User: What is the starting design, and how does it sit on its target, a TlpA family protein disulfide reductase from Candidatus Marinimicrobia?

Target: MNINRLILILGIAAISFGSCSSDNSAIKIEAKSLSLEESELREMPPFKLTYLDGNPFDSKLLEGKVLFIDFWATWCGPCLHEIPSMVEMGEKYKKYGFEVVGITVQSGDAEDIQPTIDRLNMDYHVLIGDEETMSAFGGIYGFPTNFLITKKGNIYRKFLGVYPNKAEVVEKDIRFLLGLDEKPIEDIG

Starting antibody Fv: VH: QVQLVQSGAEVKKPGSSVKVSCKASGGTLRDDVVSWVRQAPGQGLEWMGGIFVSYGKANYAQKFQGRVTITADESTSTAYMELSSLRSEDTAVYYCARQDLLDIFGTLDVWGQGTTVTVSS VL: QSVLTQPPSVSEAPRQRVTISCSGSSSNIGRHGVNWYQQLPGKAPKLLIYYNSKRPSGVSDRFSGSKSGTSASLAISGLQSEDEADYYCAARESGSSTWVFGGGTQLTVL

A model of the two together, with the target as the first chain:
């Protein structure tokens, strides 16, 4: 009888975070993708970008890995709040074939971005994004926007913004995609 | 499922503006991009721009940059398109269509019924 | 003109099969795939096929789609008079987060 009170409280808290898209009615997000088999998923678009030092990155480098792709910006408070958990998950699951890829958007040049990377100890792939890559992923309209990629290179799930249980949902997905756990059942209720 | 209901037909003079609404029923537009697509008589479909309703960020086709303003009111699940400095060649049916941003395929899957705008001198 | 190229019209007899072609480029169909829409006279477009070959719930399996490189095809089998409509292909365009459409194909069932 009191399920609606919990949902309202979480929704209100998410709305208060300002200019980044953070309110996704967190529970409804992924029903469509959870019903799909691997052969029914959309292929991740290939992309080529650069690291902050100008060295090239080709997404083909990470073939065979489970990927968490994070479209973020240095001015996006909700993005920065999530980065410590992405660092932790990257470290925890790297030995099973998991990689985090940060795609930095609208944040200036390397000198503007590097202080944030240093402060948050972002020890994964951090790249400078472009409009072609954002368009290829179906359009990036708000931050953070994240994608989980299967070992076969397919988009398993897309995440928009932040909400209280997101890290738990992401970790359950990672564990499933790595073959460590059974497929999660999304609890809407 | 979500349905999109648009405002009624409009007759306008050249140089004026029109504002068309697109309201969701049977759901919300919170996680959606609403696009505006027009169709001149006997012509094909032309994308004008779109807006991520929750964030309020719009983008526009270059052809319409400076004349079109797309806005949204998340609390009423309504998107708006305003076209200014109307010309006779702006006579068309104007459609709204949505993309569910949580859908990994990202298609324009739900369309409004269309709003006829006639610009006559 | 339209960024994606379609024949302006096709016709075929009832119960037969017709195909409608759509030609694009590497920056649209090649990279992003194709969607197909049916527009009945006086009606809004309706999604028939998304991501090259997938059908939404409620769309008959008489409609099928395919893609090869930068070209796509919509096939309609078991033609019925109710299939008379305009058919549009659509794709995203790289570098601008825009949608591009074909010029449309008018289908006549004779």
């Amino acid at each position: 009888m009191n399920i609606n009170r919990l949902i309202l409280i979480l929704g209100i808290a998410a709305i208060s975070f300002g200019s980044c898209s953070s309110d996704n009615s967190a529970i409804k997000i992924e029903a469509k993708s959870l019903s799909l088999e691997e052969s029914e998923l959309r292929e991740m678009p290939p992309f080529k970008l650069t690291y902050l030092d100008g060295n090239p990155f080709d997404s083909k480098l990470l073939e065979g890995k489970v990927l968490f792709i994070d479209f973020w910006a240095t001015w996006c408070g909700p993005c920065l709040h999530e980065i410590p958990s992405m660092v932790e998950m990257g470290e925890k699951y790297k030995k099973y074939g998991f990689e985090v890829v940060g795609i930095t958007v609208q944040s200036g040049d390397a000198e503007d971005i590097q202080p944030t990377i240093d402060r948050l100890n972002m020890d994964y792939h951090v790249l400078i994004g472009d409009e072609e890559t954002m368009s290829a992923f179906g359009g990036i309209y708000g931050f953070p926007t994240n994608f989980l990629i299967t070992k076969k290179g397919n988009i398993y799930r897309k995440f928009l913004g932040v909400y209280p249980n997101k890290a738990e949902v992401v970790e359950k997905d990672i564990r499933f995609l790595l073959g460590l756990d059974e497929k999660p059942i999304e609890d809407i209720g | 499922q979500v349905q999109l209901v648009q405002s009624g037909a409009e007759v306008k003079k050249p140089g004026s503006s029109v504002k068309v609404s697109c309201k969701a029923s049977g759901g919300t537009l919170r996680d959606d991009v609403v696009s505006w697509v027009r169709q001149a008589p006997g012509q094909g479909l032309e994308w004008m721009g779109g807006i991520f309703v929750s964030y309020g960020k719009a983008n526009y086709a270059q052809k319409f940059q400076g004349r079109v303003t797309i806005t949204a009111d998340e609390s009423t699940s309504t998107a708006y398109m305003e076209l200014s400095s109307l010309r006779s060649e702006d006579t068309a049916v104007y459609y709204c269509a949505r993309q569910d941003l949580l859908d990994i395929f990202g298609t324009l899957d739900v369309w409004g019924q269309g709003t006829t705008v006639t610009v006559s001198s | 003109q339209s960024v994606l190229t379609q024949p302006p019209s096709v016709s075929e007899a009832p119960r037969q099969r017709v195909t409608i072609s759509c030609s694009g480029s590497s920056s649209n169909i090649g990279r992003h795939g194709v969607n197909w829409y049916q527009q009945l006279p006086g009606k809004a477009p309706k999604l028939l096929i998304y991501y090259n070959s997938k059908r939404p719930s409620g769309v008959s399996d008489r409609f099928s789609g395919s893609k090869s490189g930068t070209s796509a095809s919509l096939a309609i089998s078991g033609l019925q008079s109710e299939d008379e409509a305009d058919y549009y292909c659509a794709a995203r365009e790289s570098g601008s987060s825009t949608w591009v459409f074909g010029g449309g194909t008018q289908l006549t069932v004779l």

Reply: All structures and binding effects here are model predictions, with no assay behind them. Binder residues are marked HC (heavy chain) or LC (light chain), numbered sequentially along each chain. Unmarked residues are the target's.

HC Val33, HC Phe52 and HC Tyr55 gather around Tyr141. The third heavy-chain loop reaches Ile155 and Leu160 and sets HC Phe105 against Leu36, Leu41 and Arg42. The light chain meets Glu40, Arg42 and the stretch from Glu132 to Gly138, where LC Arg31 forms a salt bridge with Glu132.

User: What does replacing HC Leu101 with Met do?

Reply: The leucine rests against Tyr141 and Leu160, and its backbone hydrogen-bonds to Lys158. The design is predicted to bind worse and is set aside. It has no reliable modelled pose, so contacts cannot explain why.

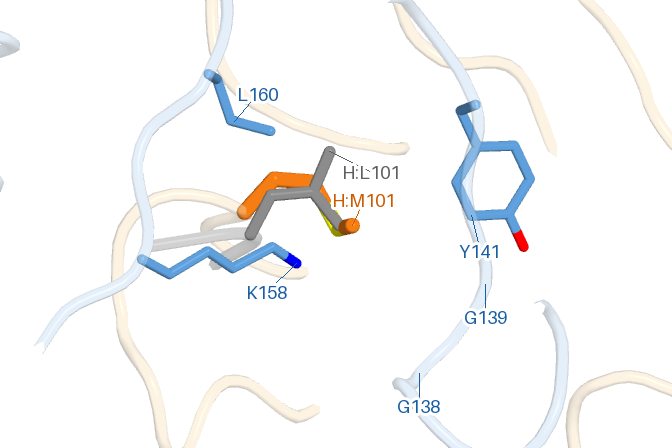
HC Leu101 to Met near Tyr141, Lys158 and Leu160, with the old side chain gray, the new one orange and target residues blue. Here and below, any dashes link polar atoms that lie close in one sampled model; the discussion ignores those that don't recur across predictions.

User: What about HC Asp31 to Asn, HC Tyr55 to Phe and HC Gly106 to Asn together?

Reply: HC Asp31 grazes Leu160, and HC Gly106 has no lasting contact. HC Tyr55 hydrogen-bonds to the Ser19 backbone and lies against Ser19, Ser21, Tyr141 and Gly142.

Predicted binding is improved, making this the best design so far. The pose moves, and HC Phe55, lacking the hydroxyl, meets Ser21, Ser25 and Ile27. HC Asn106 brushes Arg42, Phe137 and Gly138, while HC Asn31 holds no contact. The new seating may help, but no single replacement can be credited.

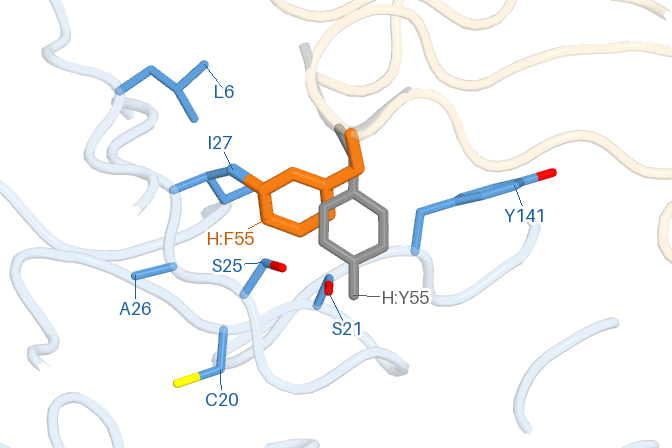
HC Tyr55 to Phe near Ser21, Ser25 and Ile27, with the old binder laid onto the new pose.

User: And HC Asn31 to Ser with HC Asn106 to Tyr?

Reply: Of these asparagines, only HC Asn106 reaches the target, lightly, at Arg42, Phe137 and Gly138. The pair is predicted to be neutral and is not kept. HC Ser31 stays clear, while HC Tyr106 packs against those same residues and hydrogen-bonds to the backbone from Ala136 to Gly138. Other bonds form too, but LC Arg31 loses its bond to the Pro46 backbone, so gains and losses may cancel.

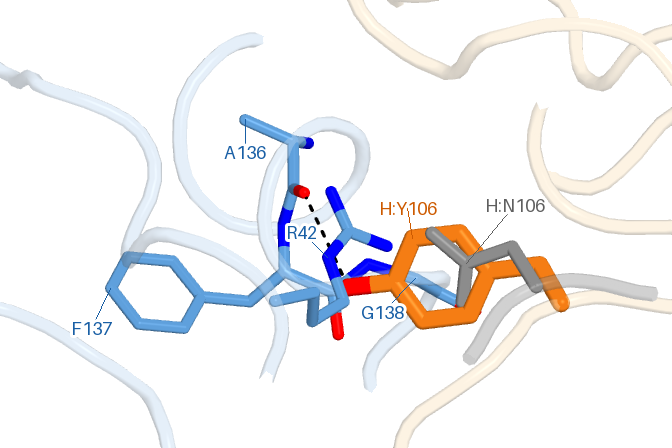
HC Asn106 to Tyr near Arg42, Ala136, Phe137 and Gly138.

User: What if HC Leu101 to Met is paired with LC His32 to Gln?

Reply: The leucine still contacts Tyr141, Leu160 and Lys158, and the histidine leans on Ala136. This design is predicted to bind better, and both replacements carry forward. HC Met101 keeps Tyr141 and the Lys158 bond, and LC Gln32 hydrogen-bonds to the Ala136 backbone. The pose shifts, and LC Arg92, LC Glu93 and LC Ser94 gain bonds to Ser135.

That polar network is a plausible reason. Since methionine alone fares worse in the starting design, it may depend on its surroundings or simply be tolerated here.

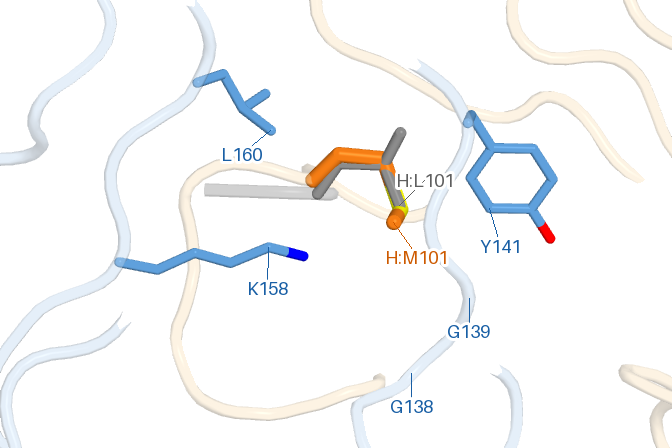
HC Leu101 to Met near Tyr141, Lys158 and Leu160.

User: How do HC Phe52 to Leu and HC Ile104 to Leu fare?

Reply: The phenylalanine sits against Tyr141, and the isoleucine against Leu41, Ile155 and Arg157. Together the replacements are predicted to be deleterious and are dropped. HC Leu52 still meets Tyr141, while HC Leu104 touches Leu34 and Ile155. LC Ser97 gains a bond to Glu131, but the salt bridge from HC Asp103 to Lys32 and the bond from LC Gln32 to Ala136 disappear. Either the lost ring or the altered branching could spoil the fit.

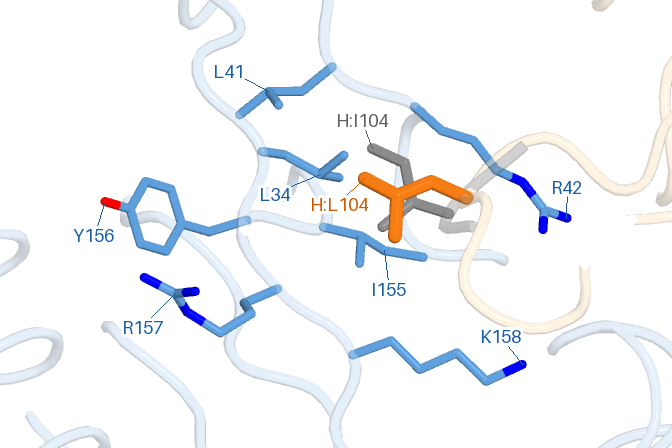
HC Ile104 to Leu near Leu34, Leu41, Ile155 and Arg157.

User: What happens with LC Ser97 to Tyr?

Reply: The serine hydrogen-bonds to Ser135 through its backbone. Predicted binding is improved, and this becomes the best design so far. The tyrosine spreads across Met134, Ser135, Gly139 and Tyr141 and hydrogen-bonds to the Ile140 backbone. A large ring with a polar tip probably fills space that serine cannot, outweighing polar contacts lost elsewhere.

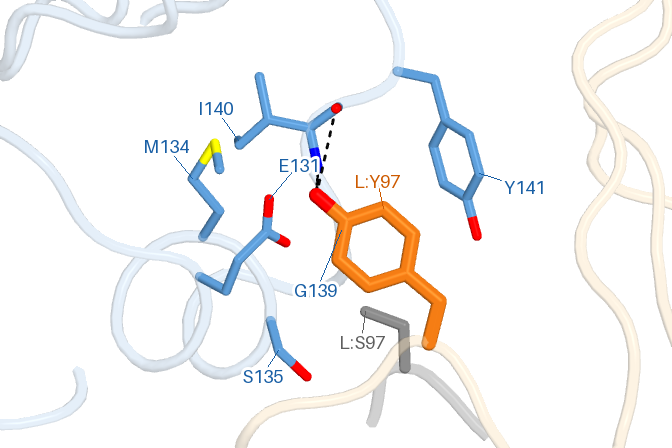
LC Ser97 to Tyr near Met134, Ser135, Gly139, Ile140 and Tyr141.

User: And HC Phe52 to Ile?

Reply: The phenylalanine ring lies against Tyr141. The design is predicted to bind much worse, so the ring stays. Isoleucine still reaches Tyr141, but the pose shifts, parting LC Arg92 from Gly138 and breaking the bond from LC Ser96 to Ser135. Along with the leucine design, this suggests that Tyr141 needs a flat aromatic partner here, and that hydrophobicity alone is not enough.

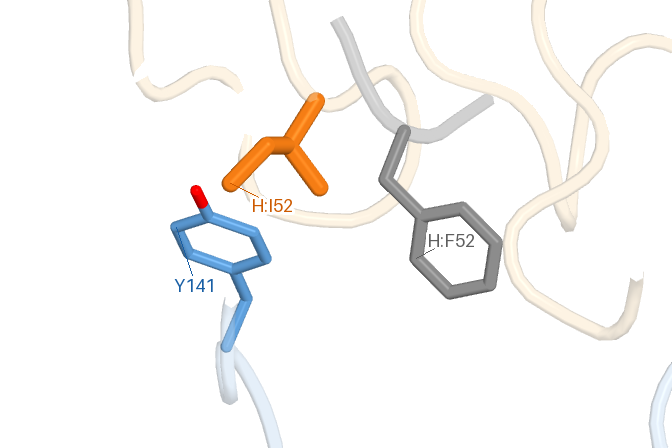
HC Phe52 to Ile beside Tyr141.

User: What does LC Tyr51 to Arg do?

Reply: The tyrosine packs against Arg42 and hydrogen-bonds to the Glu43 backbone. Predicted binding is sharply reduced, and the tyrosine is retained. The new arginine forms a salt bridge with Glu43 but puts its positive charge beside Arg42, which also loses contact with HC Ile104. Repulsion and the loss of a ring against Arg42 likely cost more than the bridge returns.

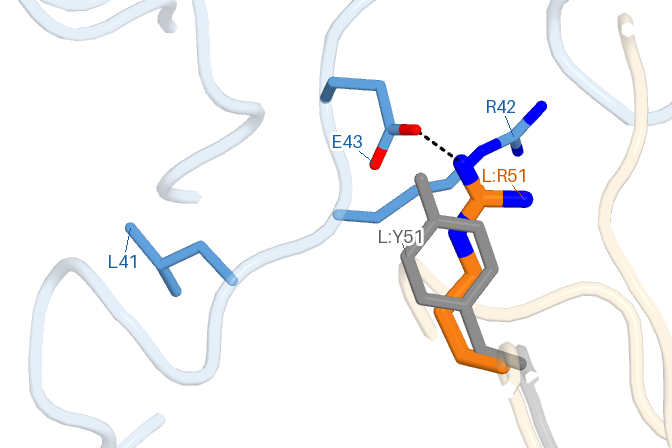
LC Tyr51 to Arg near Leu41, Arg42 and Glu43.

User: What about LC Arg92 to Trp?

Reply: The arginine rests on Gly138. The replacement is predicted to be beneficial and joins the best design so far. Tryptophan keeps that contact and hydrogen-bonds to the Ser135 backbone. Nearby, LC Gln32 regains its Ala136 bond and LC Ser94 settles against Ala136, while HC Lys57 reaches Tyr141. Glycine leaves the backbone exposed, which probably suits a broad, rigid ring.

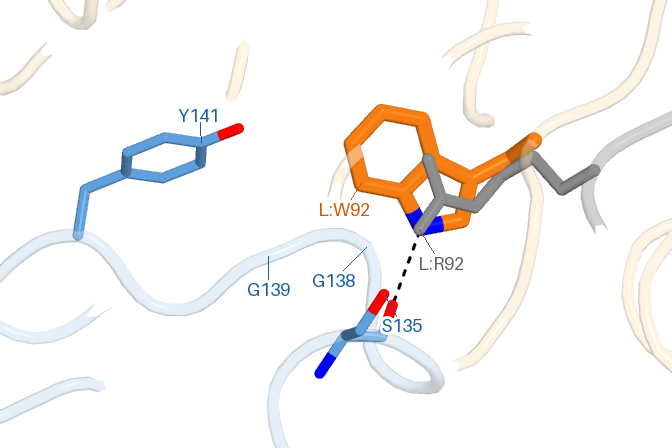
LC Arg92 to Trp near Ser135, Gly138, Gly139 and Tyr141.

User: What comes of HC Phe55 to Leu, HC Asn59 to Trp and LC Gly95 to Gln?

Reply: HC Phe55 now lies against Cys20, Ser21 and Gly142, HC Asn59 grazes Tyr141, and the LC Gly95 backbone bonds to Ser135. Predicted binding is unchanged, so none is kept. HC Trp59 packs against Tyr141, but HC Leu55 only skims Phe17, Tyr141 and Gly142, and LC Gln95 just reaches Glu132. Several light-chain backbone bonds to Ser135 vanish, perhaps offsetting the added packing.

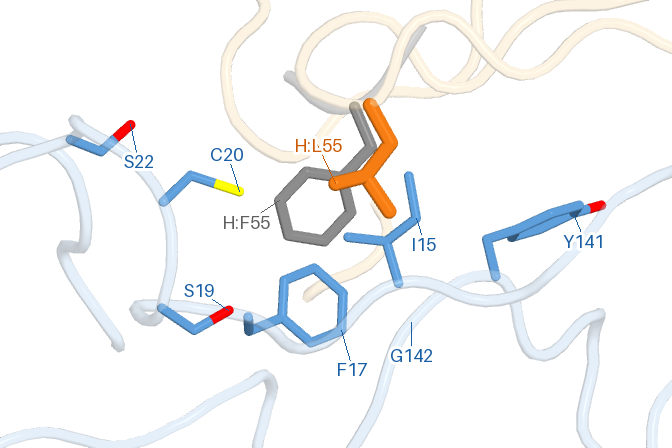
HC Phe55 to Leu near Phe17, Cys20, Tyr141 and Gly142.

User: And HC Gly56 to Tyr with LC Ser94 to Asn?

Reply: The glycine has no stable contact, and the serine touches Ala136. The design is predicted to bind about as well and is not adopted. HC Tyr56 finds no partner, while LC Asn94 hydrogen-bonds to Glu132, Ser135 and the Ala136 backbone. The pose moves, and LC Lys54, LC Glu93 and LC Ser96 lose hydrogen bonds, so this looks like an even exchange.

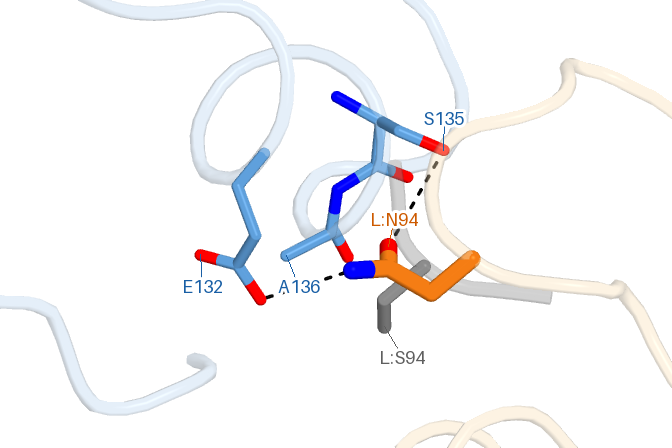
LC Ser94 to Asn near Glu132, Ser135 and Ala136.

User: How about HC Asp100 to Gln with LC Tyr97 to Gln?

Reply: The aspartate is just within reach of Lys32. The tyrosine covers Glu131, Met134, Ser135, Gly139 and Tyr141, with hydrogen bonds to Ser135 and Ile140. Predicted binding is reduced, and both replacements are discarded. In a shifted pose, HC Gln100 loses touch with the target, and LC Gln97 only bonds to Glu131 and rests on Ser135. Losing the ring's coverage is the likely cost, though the heavy-chain change may contribute.

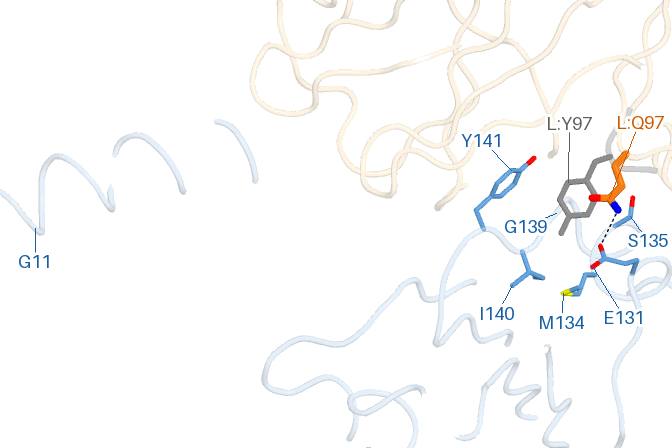
LC Tyr97 to Gln near Glu131, Met134, Ser135, Ile140 and Tyr141.

User: What do HC Gly56 to Trp and LC Ser96 to Tyr do?

Reply: The glycine again has no partner, and the serine bonds to Ser135 through its backbone. The pair is predicted to be neutral and is left out. HC Trp56 makes no lasting contact, and LC Tyr96 keeps only that backbone bond, while LC Lys54 loses its bond to Glu40. Rings seem to add little where they do not meet the target.

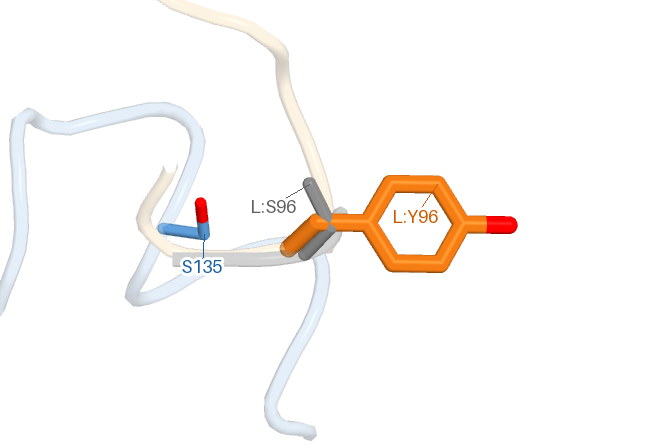
LC Ser96 to Tyr beside Ser135.

User: And HC Asn106 to Gln?

Reply: The asparagine brushes Arg42 and Gly138. Predicted binding is essentially unchanged, so it stays. Glutamine brushes the same residues plus Phe137, and LC Gln32 gains a bond to Arg42. Given the tyrosine design too, this position appears to accept varied side chains.

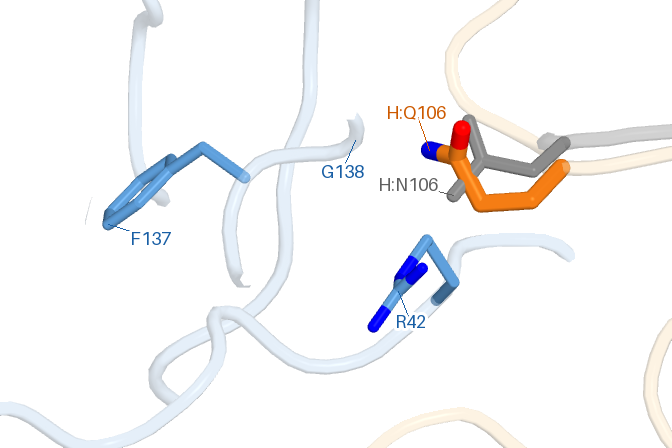
HC Asn106 to Gln near Arg42, Phe137 and Gly138.

User: What about HC Asn31 to Val?

Reply: In the best design so far, the asparagine lies against Leu160. The replacement is predicted to be neutral and is not carried forward. Valine makes the same contact, and HC Phe55 picks up Phe17. As serine also seems tolerated, this position probably contributes little.

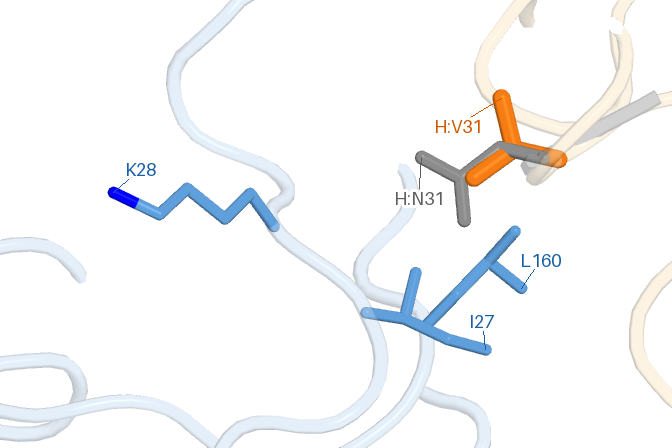
HC Asn31 to Val near Ile27, Lys28 and Leu160.

User: Which design is best overall?

Reply: It is the one that introduces LC Trp92, and it also carries HC Asn31, HC Phe55, HC Met101, HC Asn106, LC Gln32 and LC Tyr97. It is predicted to bind far better than the start, with a confidently modelled interface.

Final design: VH: QVQLVQSGAEVKKPGSSVKVSCKASGGTLRNDVVSWVRQAPGQGLEWMGGIFVSFGKANYAQKFQGRVTITADESTSTAYMELSSLRSEDTAVYYCARQDMLDIFNTLDVWGQGTTVTVSS VL: QSVLTQPPSVSEAPRQRVTISCSGSSSNIGRQGVNWYQQLPGKAPKLLIYYNSKRPSGVSDRFSGSKSGTSASLAISGLQSEDEADYYCAAWESGSYTWVFGGGTQLTVL

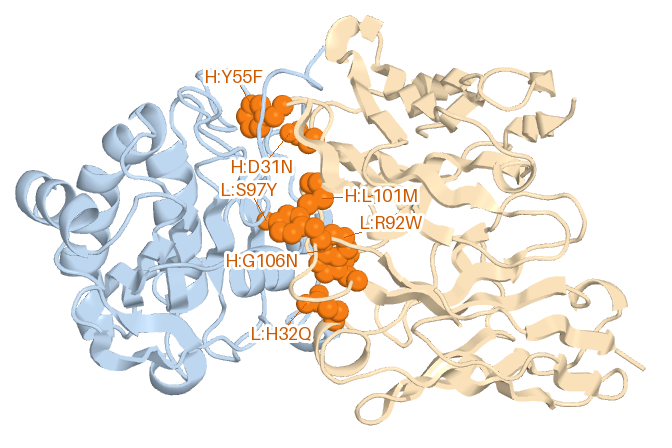
The whole final complex, with the target pale blue, the binder pale orange and side chains that differ from the start as orange spheres.

User: What does this target want from a binder?

Reply: The predictions favor aromatic rings on the surface from Met134 to Tyr141: HC Phe52 against Tyr141, LC Trp92 over Gly138, and LC Tyr97 spanning the patch and bonding to the Ile140 backbone. Hydrogen bonds from the light-chain loops to Ser135 and Ala136 accompany them. Around Arg42, they favor the neutral ring of LC Tyr51, with hydrophobic HC Ile104 and HC Phe105 nearby, although those two are never varied alone.

They argue against aliphatic side chains at HC 52, positive charge at LC 51 and probably smaller side chains at LC 97. HC 31, HC 56, HC 106 and LC 96 appear tolerant, and extra bulk or hydrogen bonds bring little predicted gain when they miss the target or displace existing contacts.